# Fitting a helical minibinder to a CheW-like domain

How can a helix cover a surface that is partly greasy and partly polar? Burying nonpolar side chains is generally favorable, but a polar group taken out of water needs a new partner. Our target, a CheW-like domain-containing protein from Priestia megaterium, presents both kinds of chemistry: hydrophobic side chains on its strands lie beside charged loops and accessible backbone groups.

All structures and outcomes here are computed by a model, with nothing measured at the bench.

Target sequence: MMKILTFYINNKKYGVSIDNIITIEKNDRKITDIPKTNSIIRGVVNVRSRICPVIDLRMYLENEENELNEDKKLILFDINEKNGALLVDNTDNIMDVDTENIEEFESDRVKTKVVNQDNDVFVLIEINDFDDFLEH

Starting binder sequence: SRRARIARIIARLLRDFERVMKRLLIKLAFIVMQAKQELRRQGSERARRAYRRTRRRALDVLDTVERRLGRHVRRERRALLAQ

Co-folded model of the target and the binder:
Amino acid sequence: MMKILTFYINNKKYGVSIDNIITIEKNDRKITDIPKTNSIIRGVVNVRSRICPVIDLRMYLENEENELNEDKKLILFDINEKNGALLVDNTDNIMDVDTENIEEFESDRVKTKVVNQDNDVFVLIEINDFDDFLEH
Amino acid sequence: SRRARIARIIARLLRDFERVMKRLLIKLAFIVMQAKQELRRQGSERARRAYRRTRRRALDVLDTVERRLGRHVRRERRALLAQ
Repeated sequence: MMKILTFYINNKKYGVSIDNIITIEKNDRKITDIPKTNSIIRGVVNVRSRICPVIDLRMYLENEENELNEDKKLILFDINEKNGALLVDNTDNIMDVDTENIEEFESDRVKTKVVNQDNDVFVLIEINDFDDFLEH
Repeated sequence: SRRARIARIIARLLRDFERVMKRLLIKLAFIVMQAKQELRRQGSERARRAYRRTRRRALDVLDTVERRLGRHVRRERRALLAQ
């Protein structure tokens, strides 16, 4: 059993393991734009006196610029003692996922995991995939 | 140095390729899983044939894009290394 936080991007359901999740915040803080970036990093926010890069999951998943508004959420996470935030459209639930209900889809270069449990279908986001974005 | 710059360009090229393939894989995975859910709901031979067709088509698209885009990426890498 894994505990998964579900959320939405463009009306598609995704999930992330709560193992590295600190908290969920409303996007009511001003995201400070970073000059010269047209990338997955939308900007930075200041949380508990630390500067946290904001990962634009819409850009990462769909190559589309995000529309910022107060209804969006920030999922704060910690990996390798570095903080970051996932920008998502909305959060849903924390649910227990049986690992038997996780399927892996794979090509030569990339893979993804999909949960198909009961009436839920969603793609798993691996937090460790963003480690490289946090080093800059 | 020139070599360091070329290495960075190549690394970015490969990361961009992987990102495109990841996005495609995710889209196809949603489509295949929707067909699988329909098969579970109906349980019919027609639904089973539809699922198999959808899965096969998704794999064919993935393979075709990976081969064609990958060929272009490898050619670009070789050209950069030849400088």

The 83-residue binder lays helix 1 along the site, with a smaller contribution from helix 2. Each mutant is made from the best design so far, called the template, and compared with it. Mutations are always in the binder.

## 1. L25Q

L25, in helix 1, nestles against target F105, V110, K111 and T112. Changing it to glutamine is predicted to diminish binding, so leucine stays.

Q25 forms hydrogen bonds to target S107, T112 and the V110 backbone but leaves F105, while binder I26 loses target T112. In this template, the new bonds apparently do not repay the lost packing and the cost of burying an amide.

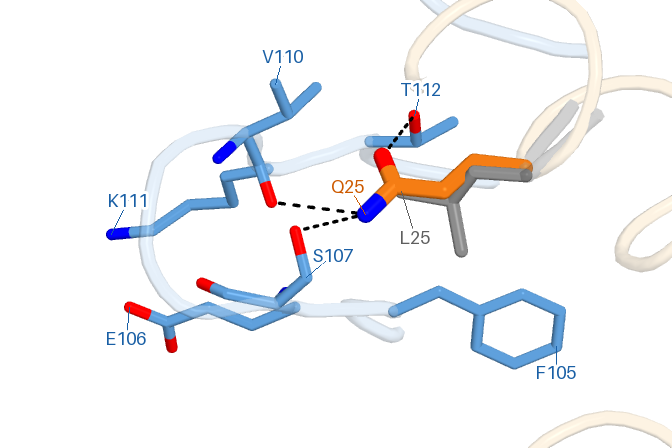
L25Q beside target F105, S107, V110 and T112, with the old side chain gray, the new one orange and target residues blue. Throughout, dashed lines are the polar contacts of just the one model drawn; some don't hold up in repeat predictions, and the text doesn't count them.

## 2. L14M and R23E

In helix 1, L14 has no lasting target partner, whereas R23 hydrogen-bonds to the backbone of target M59 and Y60 and lies along L61, E62 and N63. With methionine and glutamate in their places, predicted affinity is far lower.

The binder can no longer be placed reliably. R23E is the likelier cause, since glutamate cannot donate hydrogen bonds to backbone carbonyls, but the pair does not isolate it.

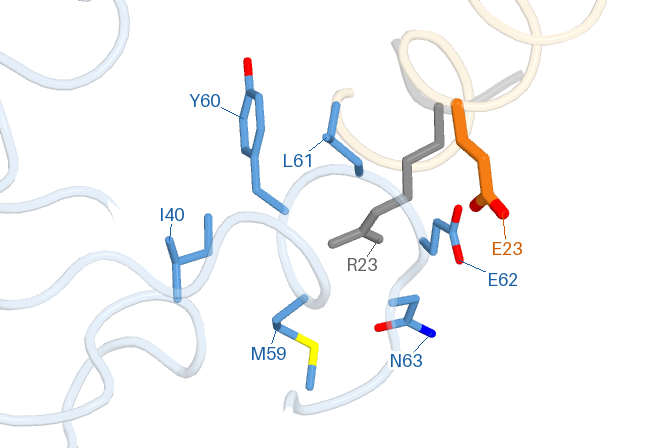
R23E near target M59, Y60, L61, E62 and N63.

## 3. K22R and R40K

Both helix 1 mutations preserve positive charge. K22 touches target V110 and bonds to the K111 backbone, while R40 bonds to target N116. The calculation finds little difference, and the template is unchanged.

R22 keeps V110 and bonds to target Y60 instead, and K40 only grazes N116. Either both changes are tolerated or their effects offset each other.

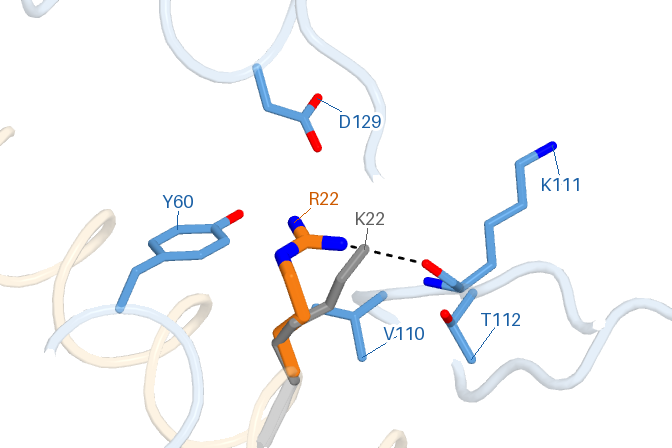
K22R among target Y60, V110, K111 and T112.

## 4. E18D

E18, in helix 1, forms a salt bridge with R109 in a target loop. Aspartate, shorter by one methylene, is predicted to boost binding, and this mutant becomes the template.

D18 makes the same salt bridge, so the contacts do not explain the gain. A shorter side chain may give up less freedom on pairing.

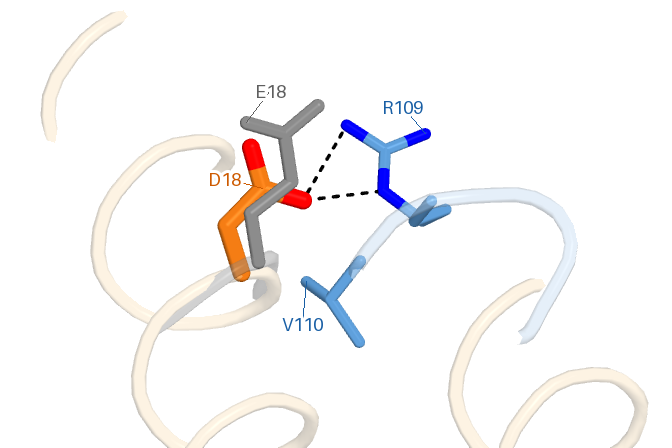
E18D beside target R109 and V110.

## 5. R19D and I26A

In helix 1, R19 rests on target I40, and I26 on target T112 and V123. Reversing the charge of the first and trimming the second to alanine is strongly disfavored by the calculation.

No dependable arrangement of the complex emerges. Alanine may leave a gap over the target's strands, and aspartate may suit I40 poorly, but their shares cannot be separated.

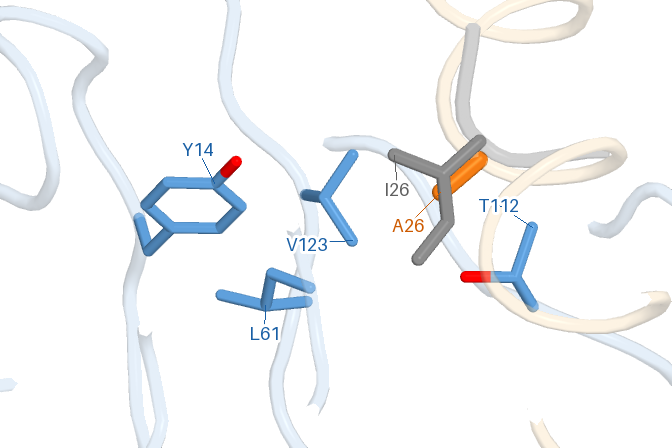
I26A with target Y14, L61, T112 and V123.

## 6. I26N and K36L

I26, against target T112 and V123, becomes polar, while K36, which pairs with target E103 farther along helix 1, becomes nonpolar. Together they are expected to hurt binding severely.

N26 bonds to T112 and still touches V123, but L36 merely brushes target N116, and binder F30 loses target Y14 and V123. Both the missing salt bridge and the disturbed packing may contribute.

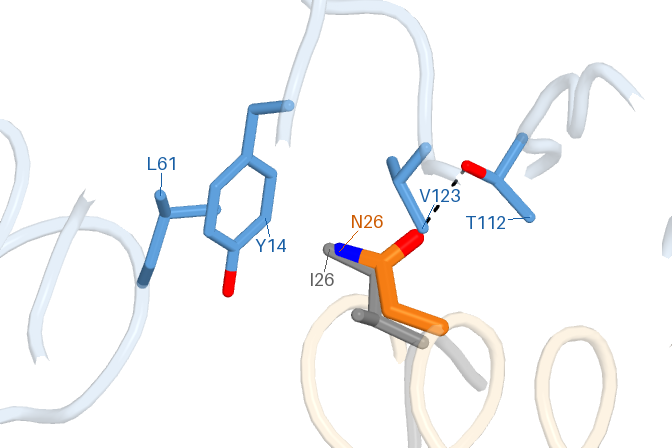
I26N facing target Y14, L61, T112 and V123.

## 7. R40Y and Y51K

In this template, R40 lightly touches target N116, and Y51 of helix 2 just reaches target E103. Substituting tyrosine and lysine makes predicted affinity much lower.

Neither new residue holds a target contact. The salt bridge from binder R55 to E103 also disappears, and contacts shift as far away as binder F17. The slight original contacts hardly explain so large a loss, which may reflect a change in how the helices sit.

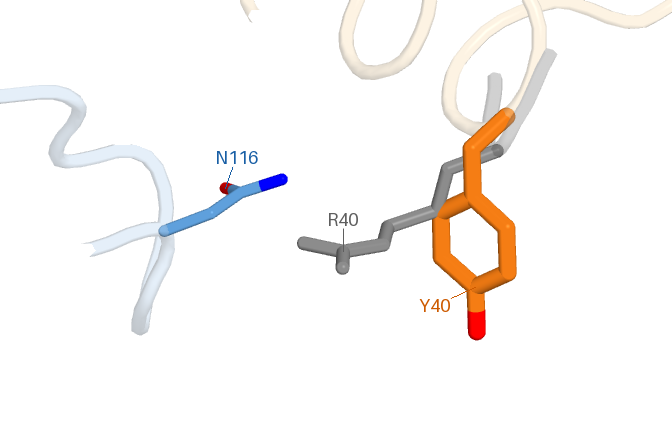
R40Y near target N116.

## 8. R55H

R55, in helix 2, makes a salt bridge with target E103. Histidine leaves predicted binding about the same and is not carried forward.

H55 has no stable target partner, so this bridge seems dispensable, perhaps because binder K36 also pairs with E103.

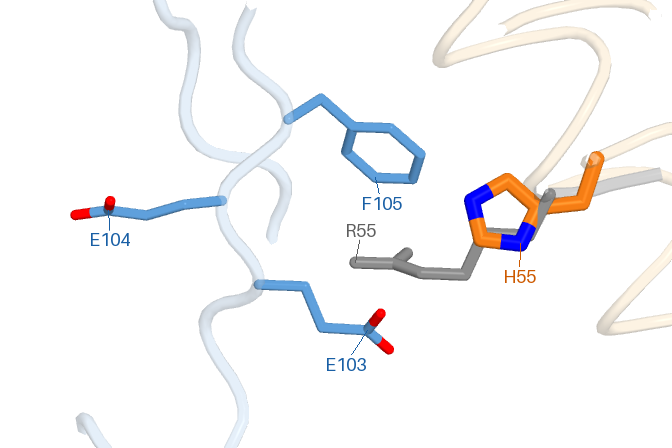
R55H beside target E103, E104 and F105.

## 9. L25M and F30L

L25 contacts target F105, E106 and V110 through T112, while F30, also in helix 1, lies against target K12, Y14 and V123. Methionine and leucine together are expected neither to help nor to hurt, and the template stands.

M25 keeps those neighbors and adds target S107, whereas L30 retains only V123. Both remain hydrophobic, and a gain at one position could mask a loss at the other.

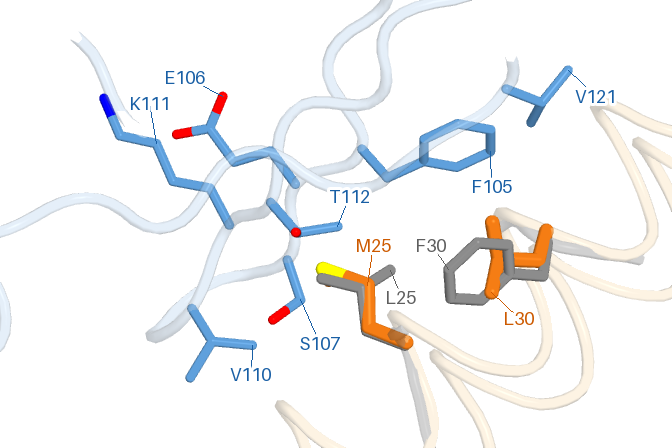
L25M and F30L with target F105, S107, V110, T112 and V121.

## 10. R55K

Lysine keeps the positive charge with which R55 engages target E103. Predicted affinity is essentially unchanged, so arginine remains.

K55 makes only glancing contact with E103. As with histidine, losing this bridge appears to cost little.

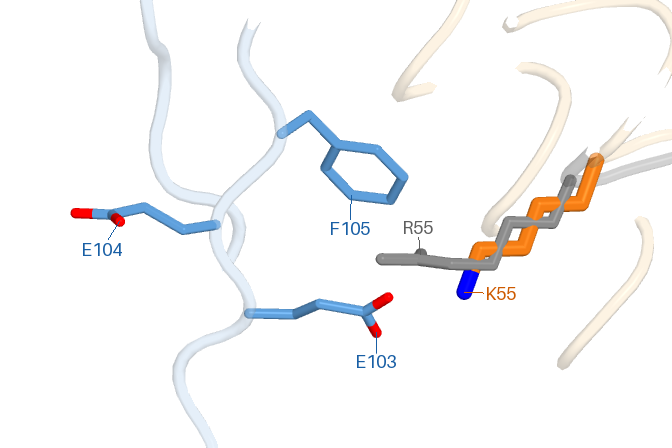
R55K near target E103, E104 and F105.

## 11. R23A

R23 bonds to the backbone of target M59 and Y60 and touches L61 and N63. Cutting it back to alanine is predicted to diminish binding.

A23 touches only target E62. This single mutation supports a role for the arginine side chain, probably in donating hydrogen bonds to carbonyls near the end of a target helix.

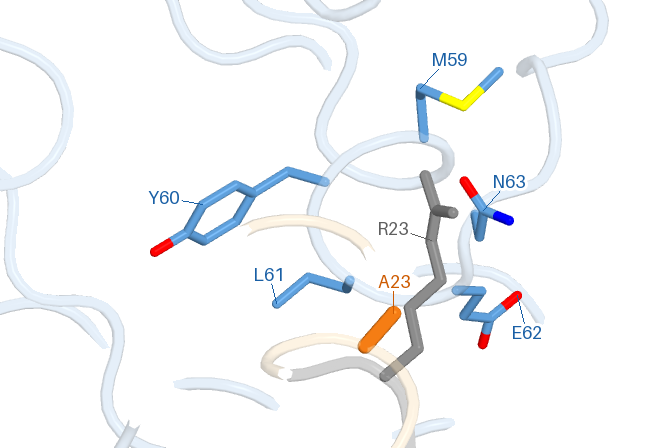
R23A alongside target M59 through N63.

## 12. R19H and L62I

R19 leans on target I40, and L62 of helix 2 on target S107. The calculation favors the mutant with histidine and isoleucine, and both join D18 in the template.

H19 lightly touches target I40, Y60 and F133, while I62 keeps S107. Binder L14 and D18 gain packing against the target's R109 region. A compact ring may suit the aromatic surroundings of position 19, though neither mutation is tested alone.

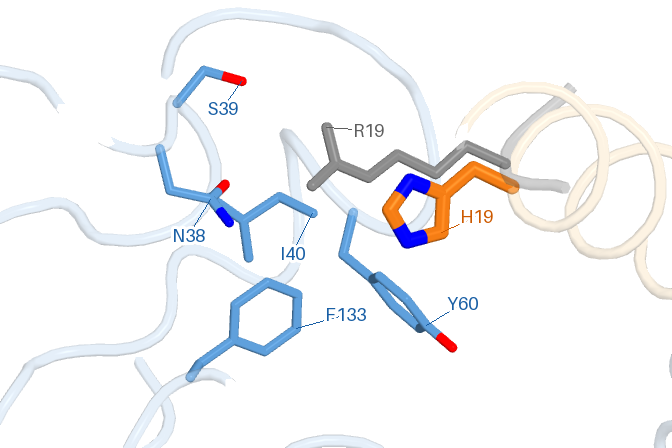
R19H among target I40, Y60 and F133.

## 13. A29G and G70V

A29, in helix 1, sits against target F105 and V114, while G70, in helix 2, has no regular target contact. With glycine at 29 and valine at 70, predicted affinity is lower.

G29 scarcely reaches those partners, and V70 gains none. Losing the methyl group plausibly weakens both packing and the helix, although V70 could also affect the fold.

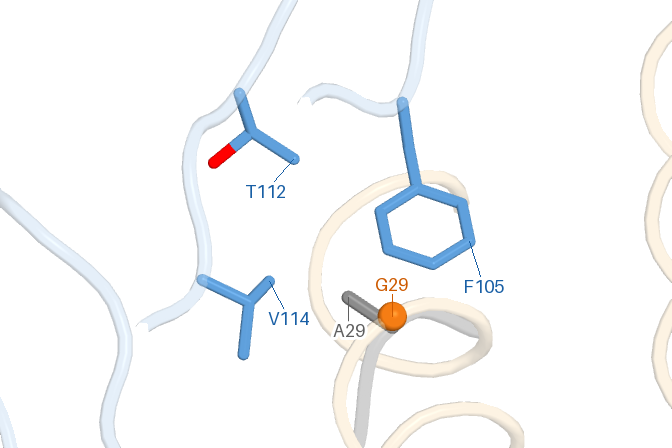
A29G opposite target F105, T112 and V114.

## 14. M21V

M21, in helix 1, spans target S107 and V110. Valine here is expected to hurt binding.

V21 reaches only V110, and binder I62 also loses S107. A short, branched side chain seems less able than flexible methionine to fill the space beside this loop.

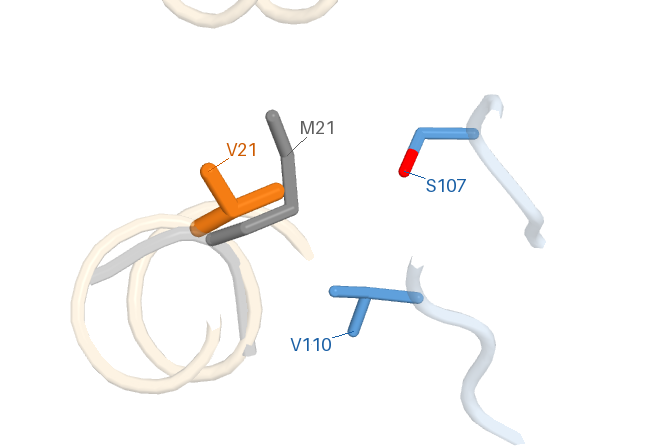
M21V beside target S107 and V110.

## 15. F30H and E66A

F30 covers target K12, Y14, V121 and V123. E66, in helix 2, touches target S107 and bonds to the D108 backbone, despite that residue's like charge. Histidine at 30 with alanine at 66 is predicted to diminish binding sharply.

H30 keeps only Y14 and V123, and A66 hardly meets S107. Any relief of repulsion is apparently outweighed by lost packing or hydrogen bonding.

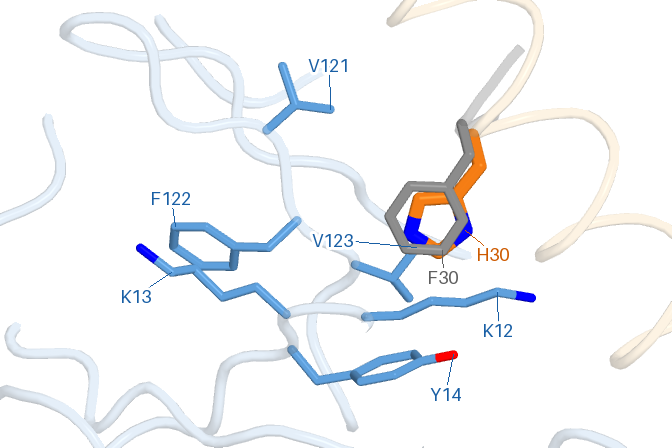
F30H with target K12, Y14, V121 and V123.

## 16. D18E and H19R

D18 pairs with target R109 and touches V110, while H19 skims target I40, Y60 and F133. Restoring both starting residues, with I62 retained, is disfavored by the calculation.

E18 keeps the salt bridge and R19 rests on I40, but binder M21 loses target S107 and V110. This supports D18 and H19 as a pair, possibly through how they seat the helix.

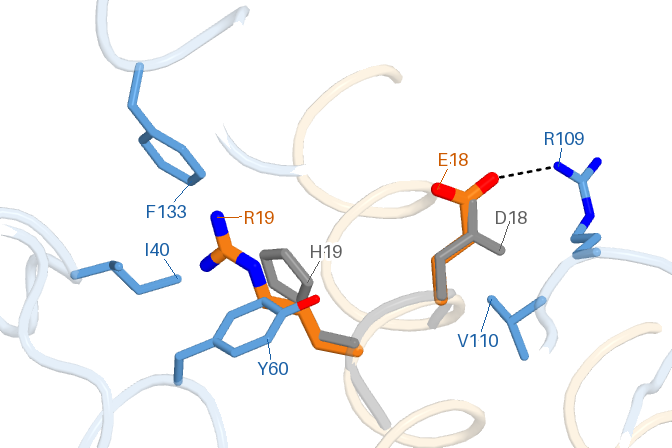
D18E and H19R with target I40, Y60, R109, V110 and F133.

## 17. L25Q and I26V

L25 lies against target F105, E106 and V110 through T112, and its neighbor I26 against target V123. With glutamine and valine, predicted affinity is higher, and both enter the template.

Q25 hydrogen-bonds to target S107 and T112 and to the backbone of V110 and T112, while V26 keeps V123. Recall that L25Q alone is disfavored in the starting design. A smaller neighbor may let the amide settle against the T112 backbone, but the mutations adopted in between could also matter.

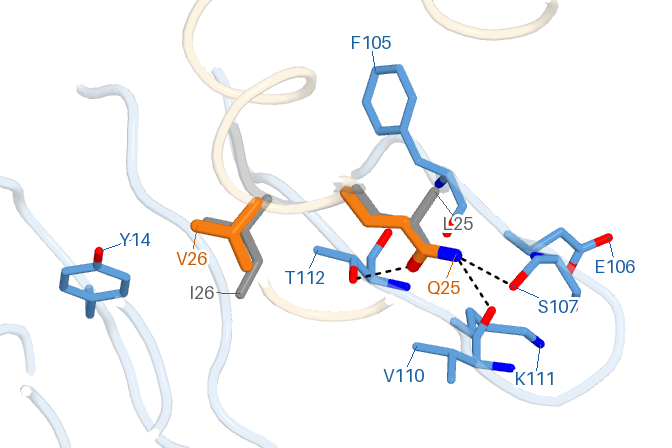
L25Q and I26V with target Y14, F105, S107, V110 and T112.

## 18. Q25K

Q25 bonds to target S107, V110 and T112 through an amide that can both donate and accept hydrogen bonds. Lysine is expected to hurt binding greatly, so glutamine stays.

K25 retains only its contact and backbone bond with V110, and binder K22 loses its bond to T112. Lysine cannot accept hydrogen bonds and probably pays heavily for burying its charge.

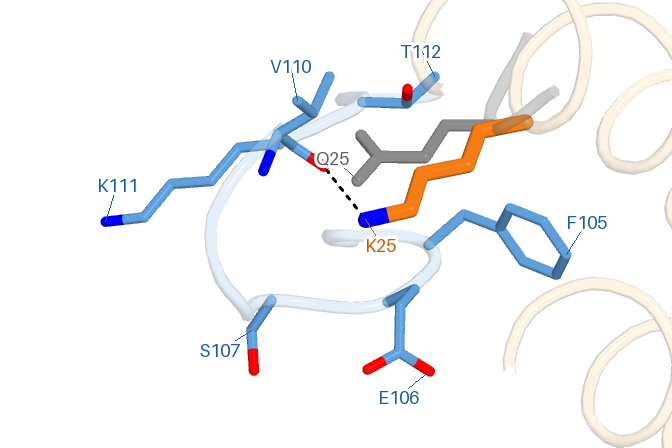
Q25K among target F105, S107, V110, K111 and T112.

## The resulting design

The best design carries E18D, R19H, L25Q, I26V and L62I. Its predicted binding is far better than that of the start, and its interface is modelled with confidence.

Final binder sequence: SRRARIARIIARLLRDFDHVMKRLQVKLAFIVMQAKQELRRQGSERARRAYRRTRRRALDVIDTVERRLGRHVRRERRALLAQ

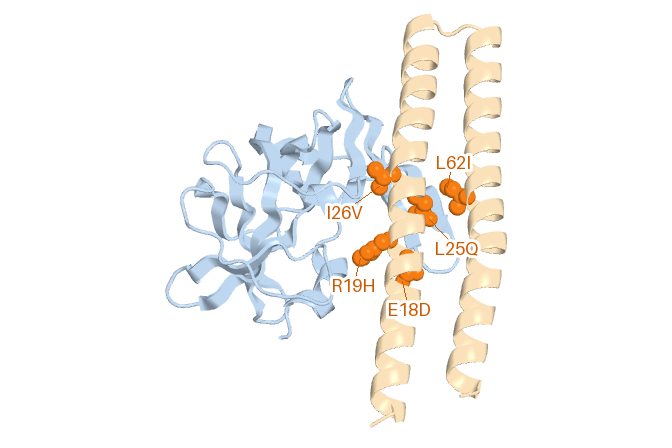
The whole final complex, with the target pale blue, the binder pale orange and side chains that differ from the start as orange spheres.

## What this target wants

The predictions favor an interface carried by helix 1, with well-placed polar groups: aspartate at 18 for target R109, arginine at 23 for the target M59 and Y60 backbone, and glutamine at 25 for target S107, V110 and T112. That glutamine is favored only in the later template, alongside V26. With I26, leucine serves better in the starting design.

Around these, they favor a long nonpolar side chain at 21 and, on evidence from paired mutations, histidine at 19, valine or isoleucine at 26, alanine at 29 and a sizable hydrophobic residue at 30. Binder K36 supplies a salt bridge to target E103, while position 55 tolerates losing its own.

The calculation disfavors shortening M21 or R23 and placing lysine at 25. It also strongly disfavors pairs that put an acid at 19 or 23, alanine or asparagine at 26, histidine at 30, or tyrosine at 40 with lysine at 51, although none of those changes is tested alone.